User: The target is mycobactin phenyloxazoline synthetase.

Target sequence: MTPNPVGPSATATGPDAPSTTTGTAGTAAEAGAIGAAGNLDPDGLRRTVAEVLGIDPERLGEDDNLVAAGVDSVKVMTISAHLRRHRVRVSFARMIEEPTLLAWWRLVEEGRAAS

Starting minibinder: SEPARQEALRRLDRLIAALEARGMHAAAAMLNPLKQTLLRYPFTPRQQARFVDRLTEFLTDVEAELAA

A model of the two together, with the target as the first chain:
């Protein structure tokens, strides 16, 4: 038992939540937004991307340009981290070159085959 | 930590230049917001550490891709 000296933070240090999921500017995009994360399939990818964008997955079409829909590099990094948790690495350059759910799913399939 | 942040910035700069040298201008331009976030966003120390950790993993992947 370690009685964490709850450190009264006498210095009023930042709101460093104790190891929980802070980093909140991107927390929803980091972990909570990634839903159950149990399924890496086309619908799971759609839900992950939609959650990162903050929109309803049903509004996100397979051929929609994701950069035009609001995906930026921070969001790509977040999605890539999610894929890495599933042991899949996808090319960043190719994700940007063809920024659609359909193309990104193809990259996931290629990443699975290459691992 | 500040050393890890500085290293991530240097790696970002090198990677942007490498992508541009390969003609991947859209991908290179896309990395600039990551650099700007790291330079300008008012992180708490914990937020910065987490962002830098995630960025470092991402950079490692992209660097490995370009090295292949």

Model: All structures and binding changes here are computed predictions, not lab measurements.

User: Would swapping the binder's glutamate 57 to arginine and aspartate 61 to isoleucine make it better?

Model: Probably not; it looks worse, so the starting design remains the reference. Binder Asp61 forms salt bridges with target Arg84 and Arg89, while binder Glu57 grazes the former. The variant cannot be placed confidently. Removing two acids and adding a positive charge near those arginines plausibly spoils the charge match.

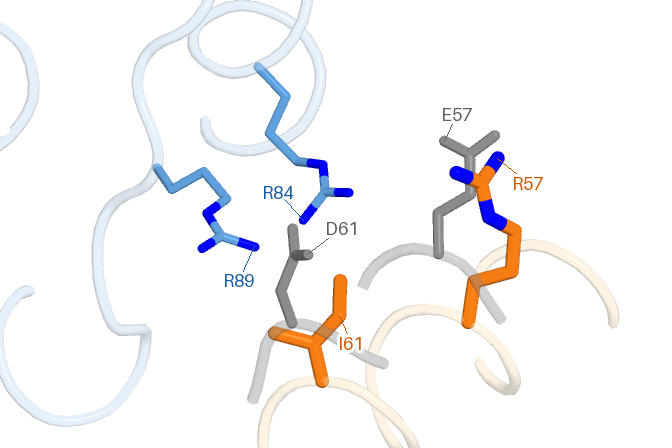
Binder aspartate 61 to isoleucine and glutamate 57 to arginine, with old side chains gray, new ones orange, and target Arg84 and Arg89 blue. Throughout, dashed lines are the polar contacts of just the one model drawn; the description keeps to bonds found in a majority of the models.

User: Should methionine 30 to arginine with glutamate 65 to aspartate be avoided?

Model: Yes, predicted binding drops. Binder Met30 rests against target Asp72, Ser73, Phe92 and Ile96, and binder Glu65 hydrogen-bonds to target Ser91 and the Phe92 backbone. No reliable pose emerges afterward. Arginine may suit that partly greasy patch poorly, and the shorter aspartate may not reach its partners.

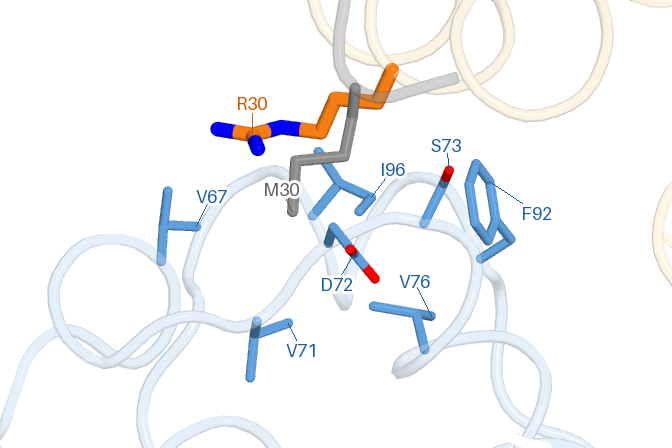
Binder methionine 30 to arginine, near target Asp72, Ser73, Phe92 and Ile96.

User: Would you expect alanine 27 to glutamine and aspartate 61 to tryptophan to help this binder engage the target?

Model: Yes, they are predicted to help greatly, and this becomes the reference. Binder Gln27 keeps alanine's contacts with target Phe92 and Ala93, adding Ile96 and a hydrogen bond to the Ala93 backbone. Binder Trp61 trades the salt bridges for packing against target Ser80, Arg84, Val90 and Phe92, plus a hydrogen bond to the Val90 backbone. The pose shifts, and binder Glu65 now also presses on target Phe92. Either swap could drive the gain.

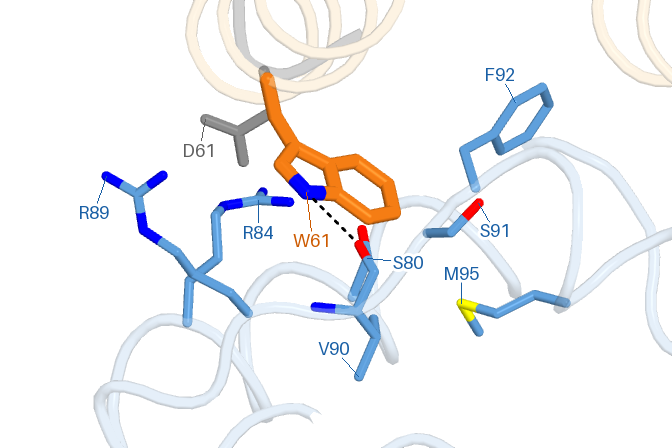
Binder aspartate 61 to tryptophan, near target Ser80, Arg84, Val90 and Phe92.

User: What are glutamine 27 to aspartate and glutamine 47 to asparagine likely to do to binding?

Model: Likely diminish it sharply, with no trustworthy pose predicted. Binder Gln47 has no steady target contact, so suspicion falls on position 27. Aspartate is shorter than glutamine and lacks its amide for donating a hydrogen bond to the target's Ala93 backbone.

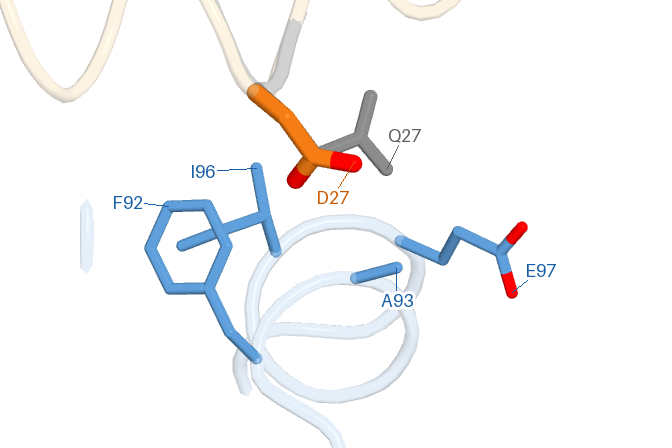
Binder glutamine 27 to aspartate, overlaid on the reference pose near target Phe92, Ala93, Ile96 and Glu97.

User: Would tyrosine 41 to aspartate and arginine 50 to valine make the binder better?

Model: Probably not; it looks unchanged, and the reference stays. Neither the binder's loop position 41 nor its third-helix position 50 touches the target consistently, before or after, which may explain the tolerance.

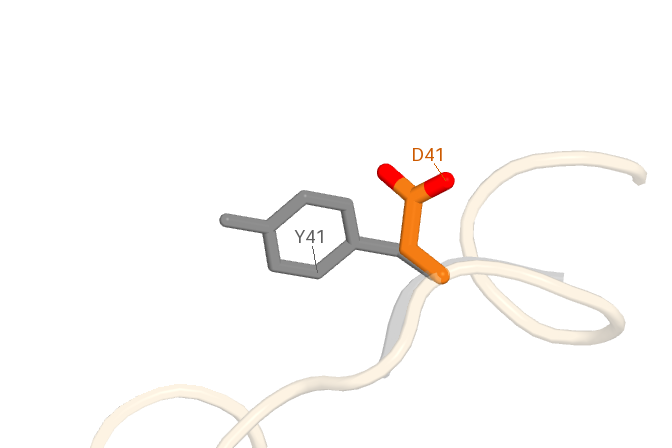
Binder tyrosine 41 to aspartate, with the reference binder overlaid on the new pose.

User: Should glutamine 27 to methionine with tryptophan 61 to leucine be avoided?

Model: Yes, modelled binding drops steeply. Binder Met27 still meets target Phe92 and Ala93 but loses Ile96, and binder Leu61 retains only target Arg84. Both hydrogen bonds to the target backbone vanish, and binder Met30 and Arg54 lose contacts too, although binder Pro33 gains target Asp72. Purely greasy side chains seem inadequate at one or both positions.

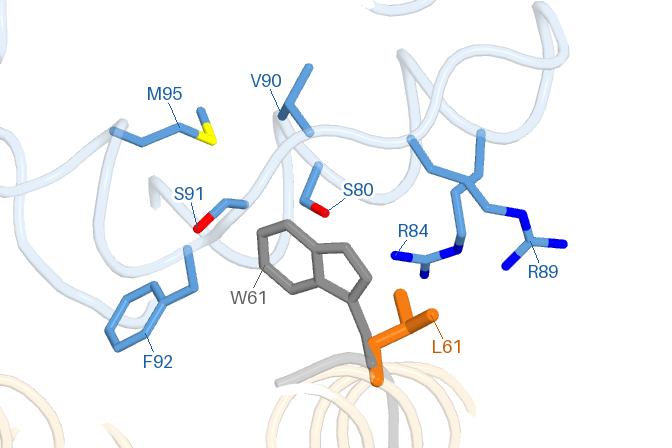
Binder tryptophan 61 to leucine, near target Arg84, Val90 and Phe92.

User: Would you expect phenylalanine 43 to tyrosine and tryptophan 61 to tyrosine to help engagement?

Model: No, predicted engagement seems unaffected, so neither is kept. Binder loop position 43 stays off the interface. In a shifted pose, binder Tyr61 packs only against target Arg84 but preserves the hydrogen bond to the target's Val90 backbone. That polar anchor may matter more than tryptophan's broad surface.

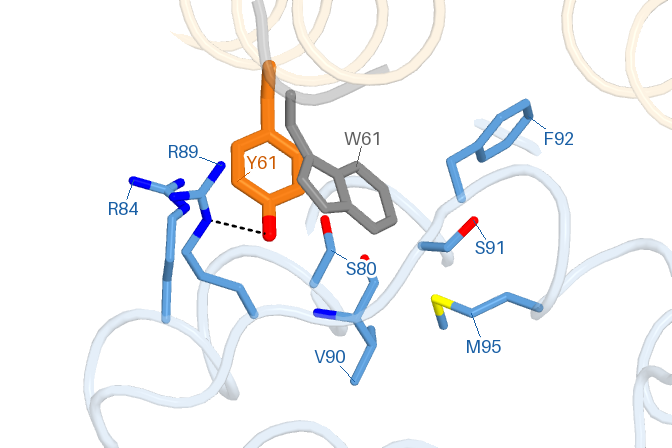
Binder tryptophan 61 to tyrosine, near target Arg84, Val90 and Phe92.

User: What are alanine 26 to valine and proline 33 to leucine likely to do to binding?

Model: Likely nothing, by this prediction, and the reference holds. On the binder's second helix, Val26 settles against target Ile96, which alanine only brushes, while position 33 still just skims target Ser73. The pose shifts and binder Arg54 loses its hydrogen bond to target Thr78, perhaps offsetting the added packing.

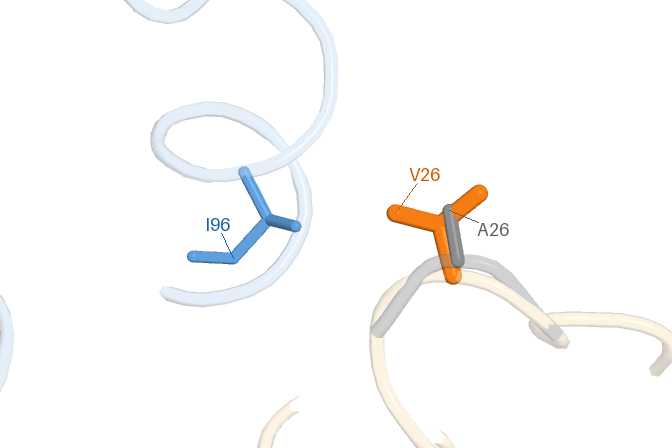
Binder alanine 26 to valine, beside target Ile96.

User: Would arginine 54 to glutamate and leucine 55 to arginine make the binder better?

Model: Probably not; it looks far worse. Both original residues, on the binder's third helix, lie against target Met77, and binder Arg54 also hydrogen-bonds to target Thr78. The variant has no dependable pose. Reversing one charge and placing another against a hydrophobic methionine could each be costly.

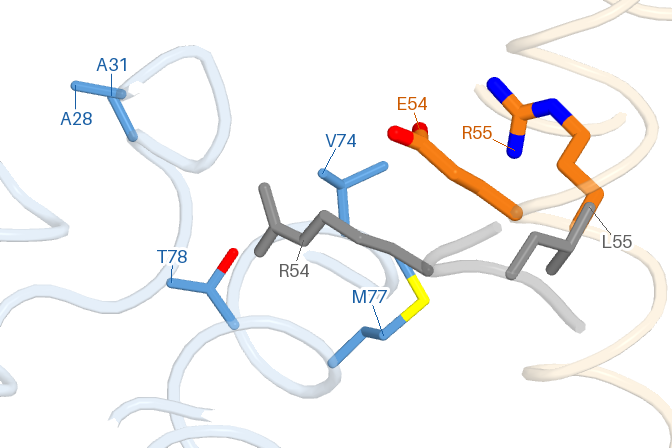
Binder arginine 54 to glutamate and leucine 55 to arginine, near target Met77 and Thr78.

User: Should tyrosine 41 to histidine with glutamate 57 to glycine be avoided?

Model: Yes, binding is expected to drop. Binder position 41 makes no lasting contact either way, and position 57 loses only a faint touch on target Arg84. The contacts hardly explain this round, though flexible glycine may destabilize the binder's third helix.

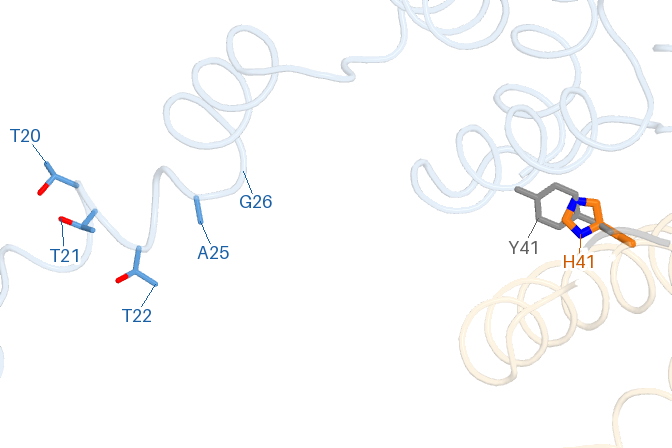
Binder tyrosine 41 to histidine, with target Thr20, Thr21 and Thr22.

User: Would you expect leucine 19 to phenylalanine and proline 33 to glycine to help engagement?

Model: Yes, the predicted gain is large, and both swaps enter the reference. On the binder's first helix, Phe19 packs against target Phe92, which leucine scarcely reaches. Binder Gly33 grazes target Ser73 as proline does, and binder Met30 loses target Asp72. The new aromatic contact is an appealing explanation, but removing proline from a helix could also contribute.

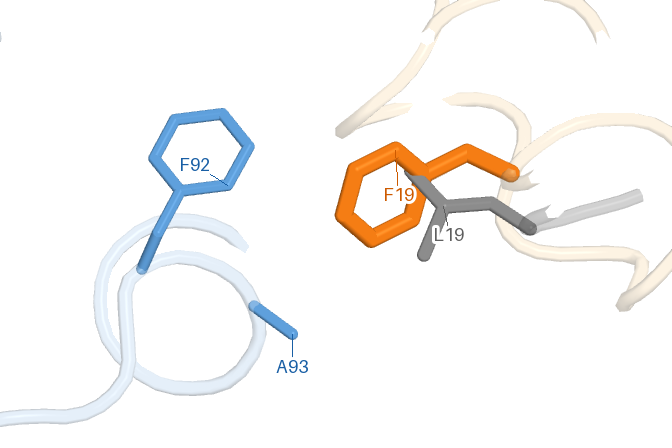
Binder leucine 19 to phenylalanine, near target Phe92 and Ala93.

User: What are leucine 15 to serine and tryptophan 61 to aspartate likely to do to binding?

Model: Likely nothing; the prediction is about level, so the reference stands. Binder position 15 stays off the interface. Binder Asp61 replaces tryptophan's packing and hydrogen bond with salt bridges to target Arg84 and Arg89, apparently a workable alternative here. The pose also shifts, rearranging contacts at binder Met30, Leu34 and Tyr41.

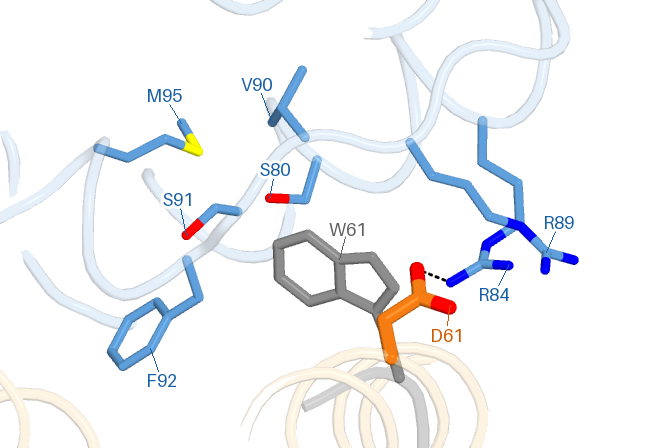
Binder tryptophan 61 to aspartate, near target Arg84, Arg89 and Val90.

User: Would glutamine 47 to valine and phenylalanine 58 to arginine make the binder better?

Model: Probably not; it looks much worse, with no convincing pose. Binder Phe58 spans target Met77 and Phe92, whereas binder Gln47 has no stable contact. Putting a charge into the hydrophobic center of the interface is the likelier cause.

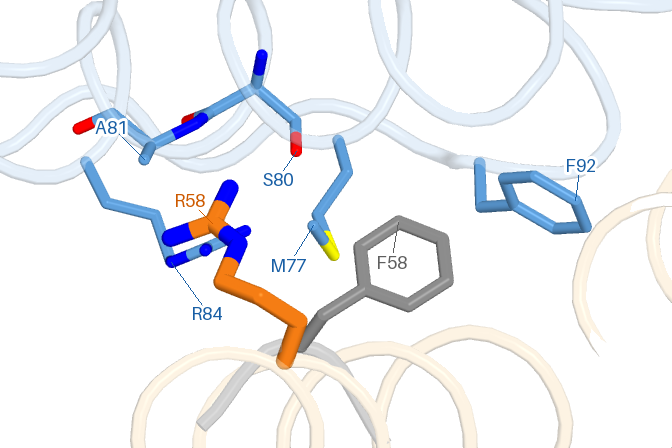
Binder phenylalanine 58 to arginine, overlaid on the reference pose near target Met77 and Phe92.

User: Should methionine 30 to tyrosine with arginine 54 to alanine be avoided?

Model: Yes, computed binding falls. In a shifted pose, binder Tyr30 gains target Asp72 and hydrogen bonds with target Val71 and Ser73, but loses methionine's contact with target Phe92. Binder Arg54 brushes target Ala28, Met77, Thr78 and Ala81; alanine brushes only Met77. The new contacts may not repay the loss of Phe92 packing or of arginine's charge.

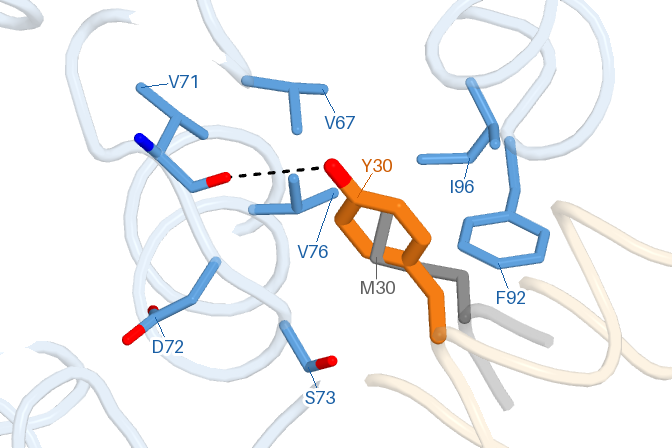
Binder methionine 30 to tyrosine, near target Val71, Asp72, Ser73 and Phe92.

User: Would you expect tyrosine 41 to methionine and arginine 54 to lysine to help engagement?

Model: No, modelled engagement seems unaffected, and neither is kept. In this reference, binder Tyr41 lies against target Gly14 and Pro15; methionine gives that up, suggesting it is dispensable. Binder Lys54 only grazes target Met77 but stays positive, and binder Leu34 gains contact with that same methionine.

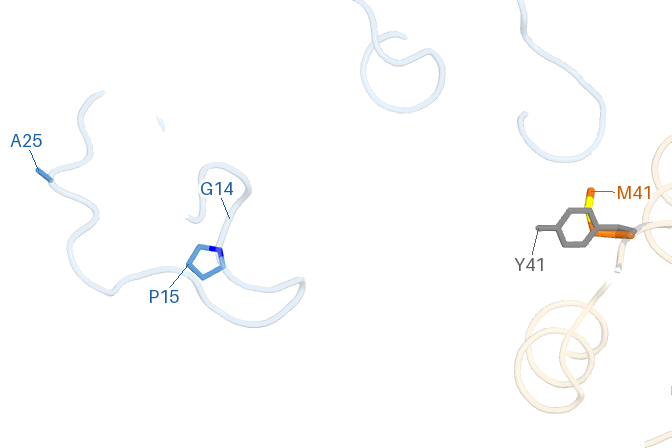
Binder tyrosine 41 to methionine, with target Gly14 and Pro15.

User: What are phenylalanine 43 to alanine and arginine 54 to leucine likely to do to binding?

Model: Likely diminish it, the prediction says. Binder Leu54 packs more firmly on target Met77 than arginine does, and binder position 43 remains out of contact. Binder Thr37 gains target Val74, while binder Tyr41 loses target Pro15. These contacts offer no clear cause; the lost charge or altered packing within the binder might be responsible.

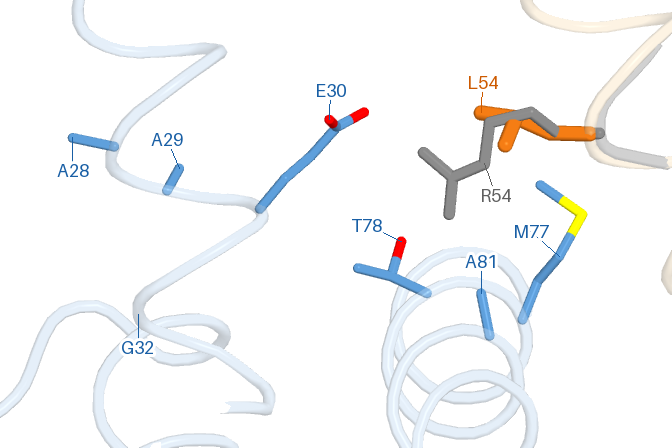
Binder arginine 54 to leucine, near target Ala28, Met77, Thr78 and Ala81.

User: Would leucine 31 to proline and leucine 34 to lysine make the binder better?

Model: Probably not; it looks far worse, and its placement is uncertain. Binder Leu31 contacts target Phe92, and binder Leu34 sits against target Ser73 and Val74. Proline may distort the binder's second helix, while lysine brings charge to a largely nonpolar contact.

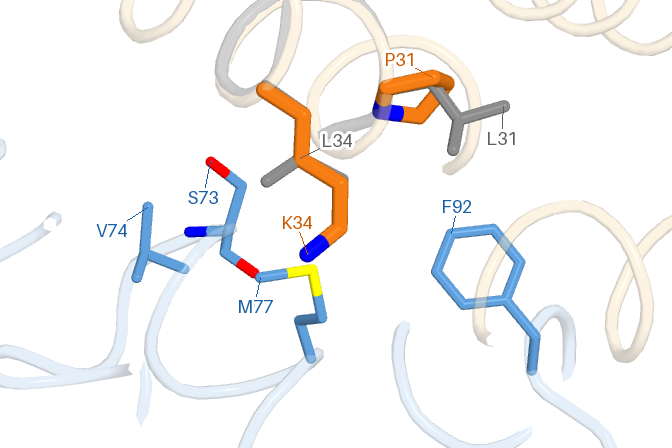
Binder leucine 31 to proline and leucine 34 to lysine, overlaid on the reference pose near target Ser73, Val74 and Phe92.

User: Which design ranks best overall?

Model: The one from round eleven, carrying Phe19, Gln27, Gly33 and Trp61. It has a confidently modelled interface and is predicted to bind far better than the start.

Its sequence: SEPARQEALRRLDRLIAAFEARGMHAQAAMLNGLKQTLLRYPFTPRQQARFVDRLTEFLTWVEAELAA

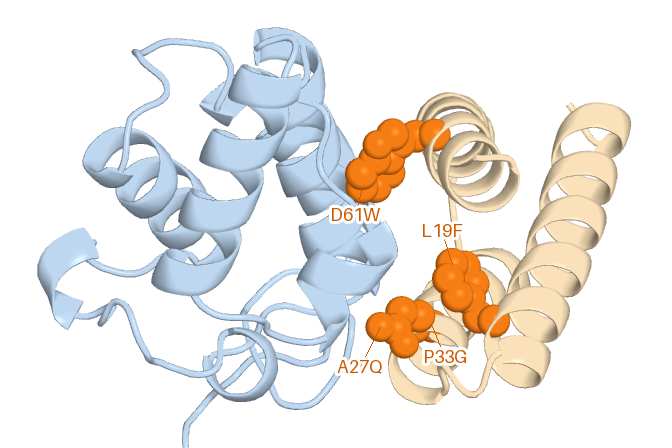
The final complex, with the target pale blue, the binder pale orange, and side chains differing from the start as orange spheres.

User: What does this target want from a binder?

Model: The predictions favor hydrophobic cover over target Phe92, from binder Phe19, Met30, Leu31, Phe58 and Val62, and over target Met77, from binder Phe51, Leu55 and Phe58, with binder Leu34 against target Val74.

Around that core, they favor hydrogen bonds to the target backbone, supplied by binder Gln27 and Glu65. Binder position 61 appears to need a polar anchor: tryptophan or tyrosine bonding to target Val90, or aspartate pairing with target Arg84 and Arg89. Binder position 54 fares best with arginine or lysine.

Because the swaps come in pairs, individual preferences remain inferences. Still, the predictions argue against charges in the hydrophobic core, purely greasy replacements at binder positions 27 and 61, and helix-weakening choices such as proline at 31 or glycine at 57.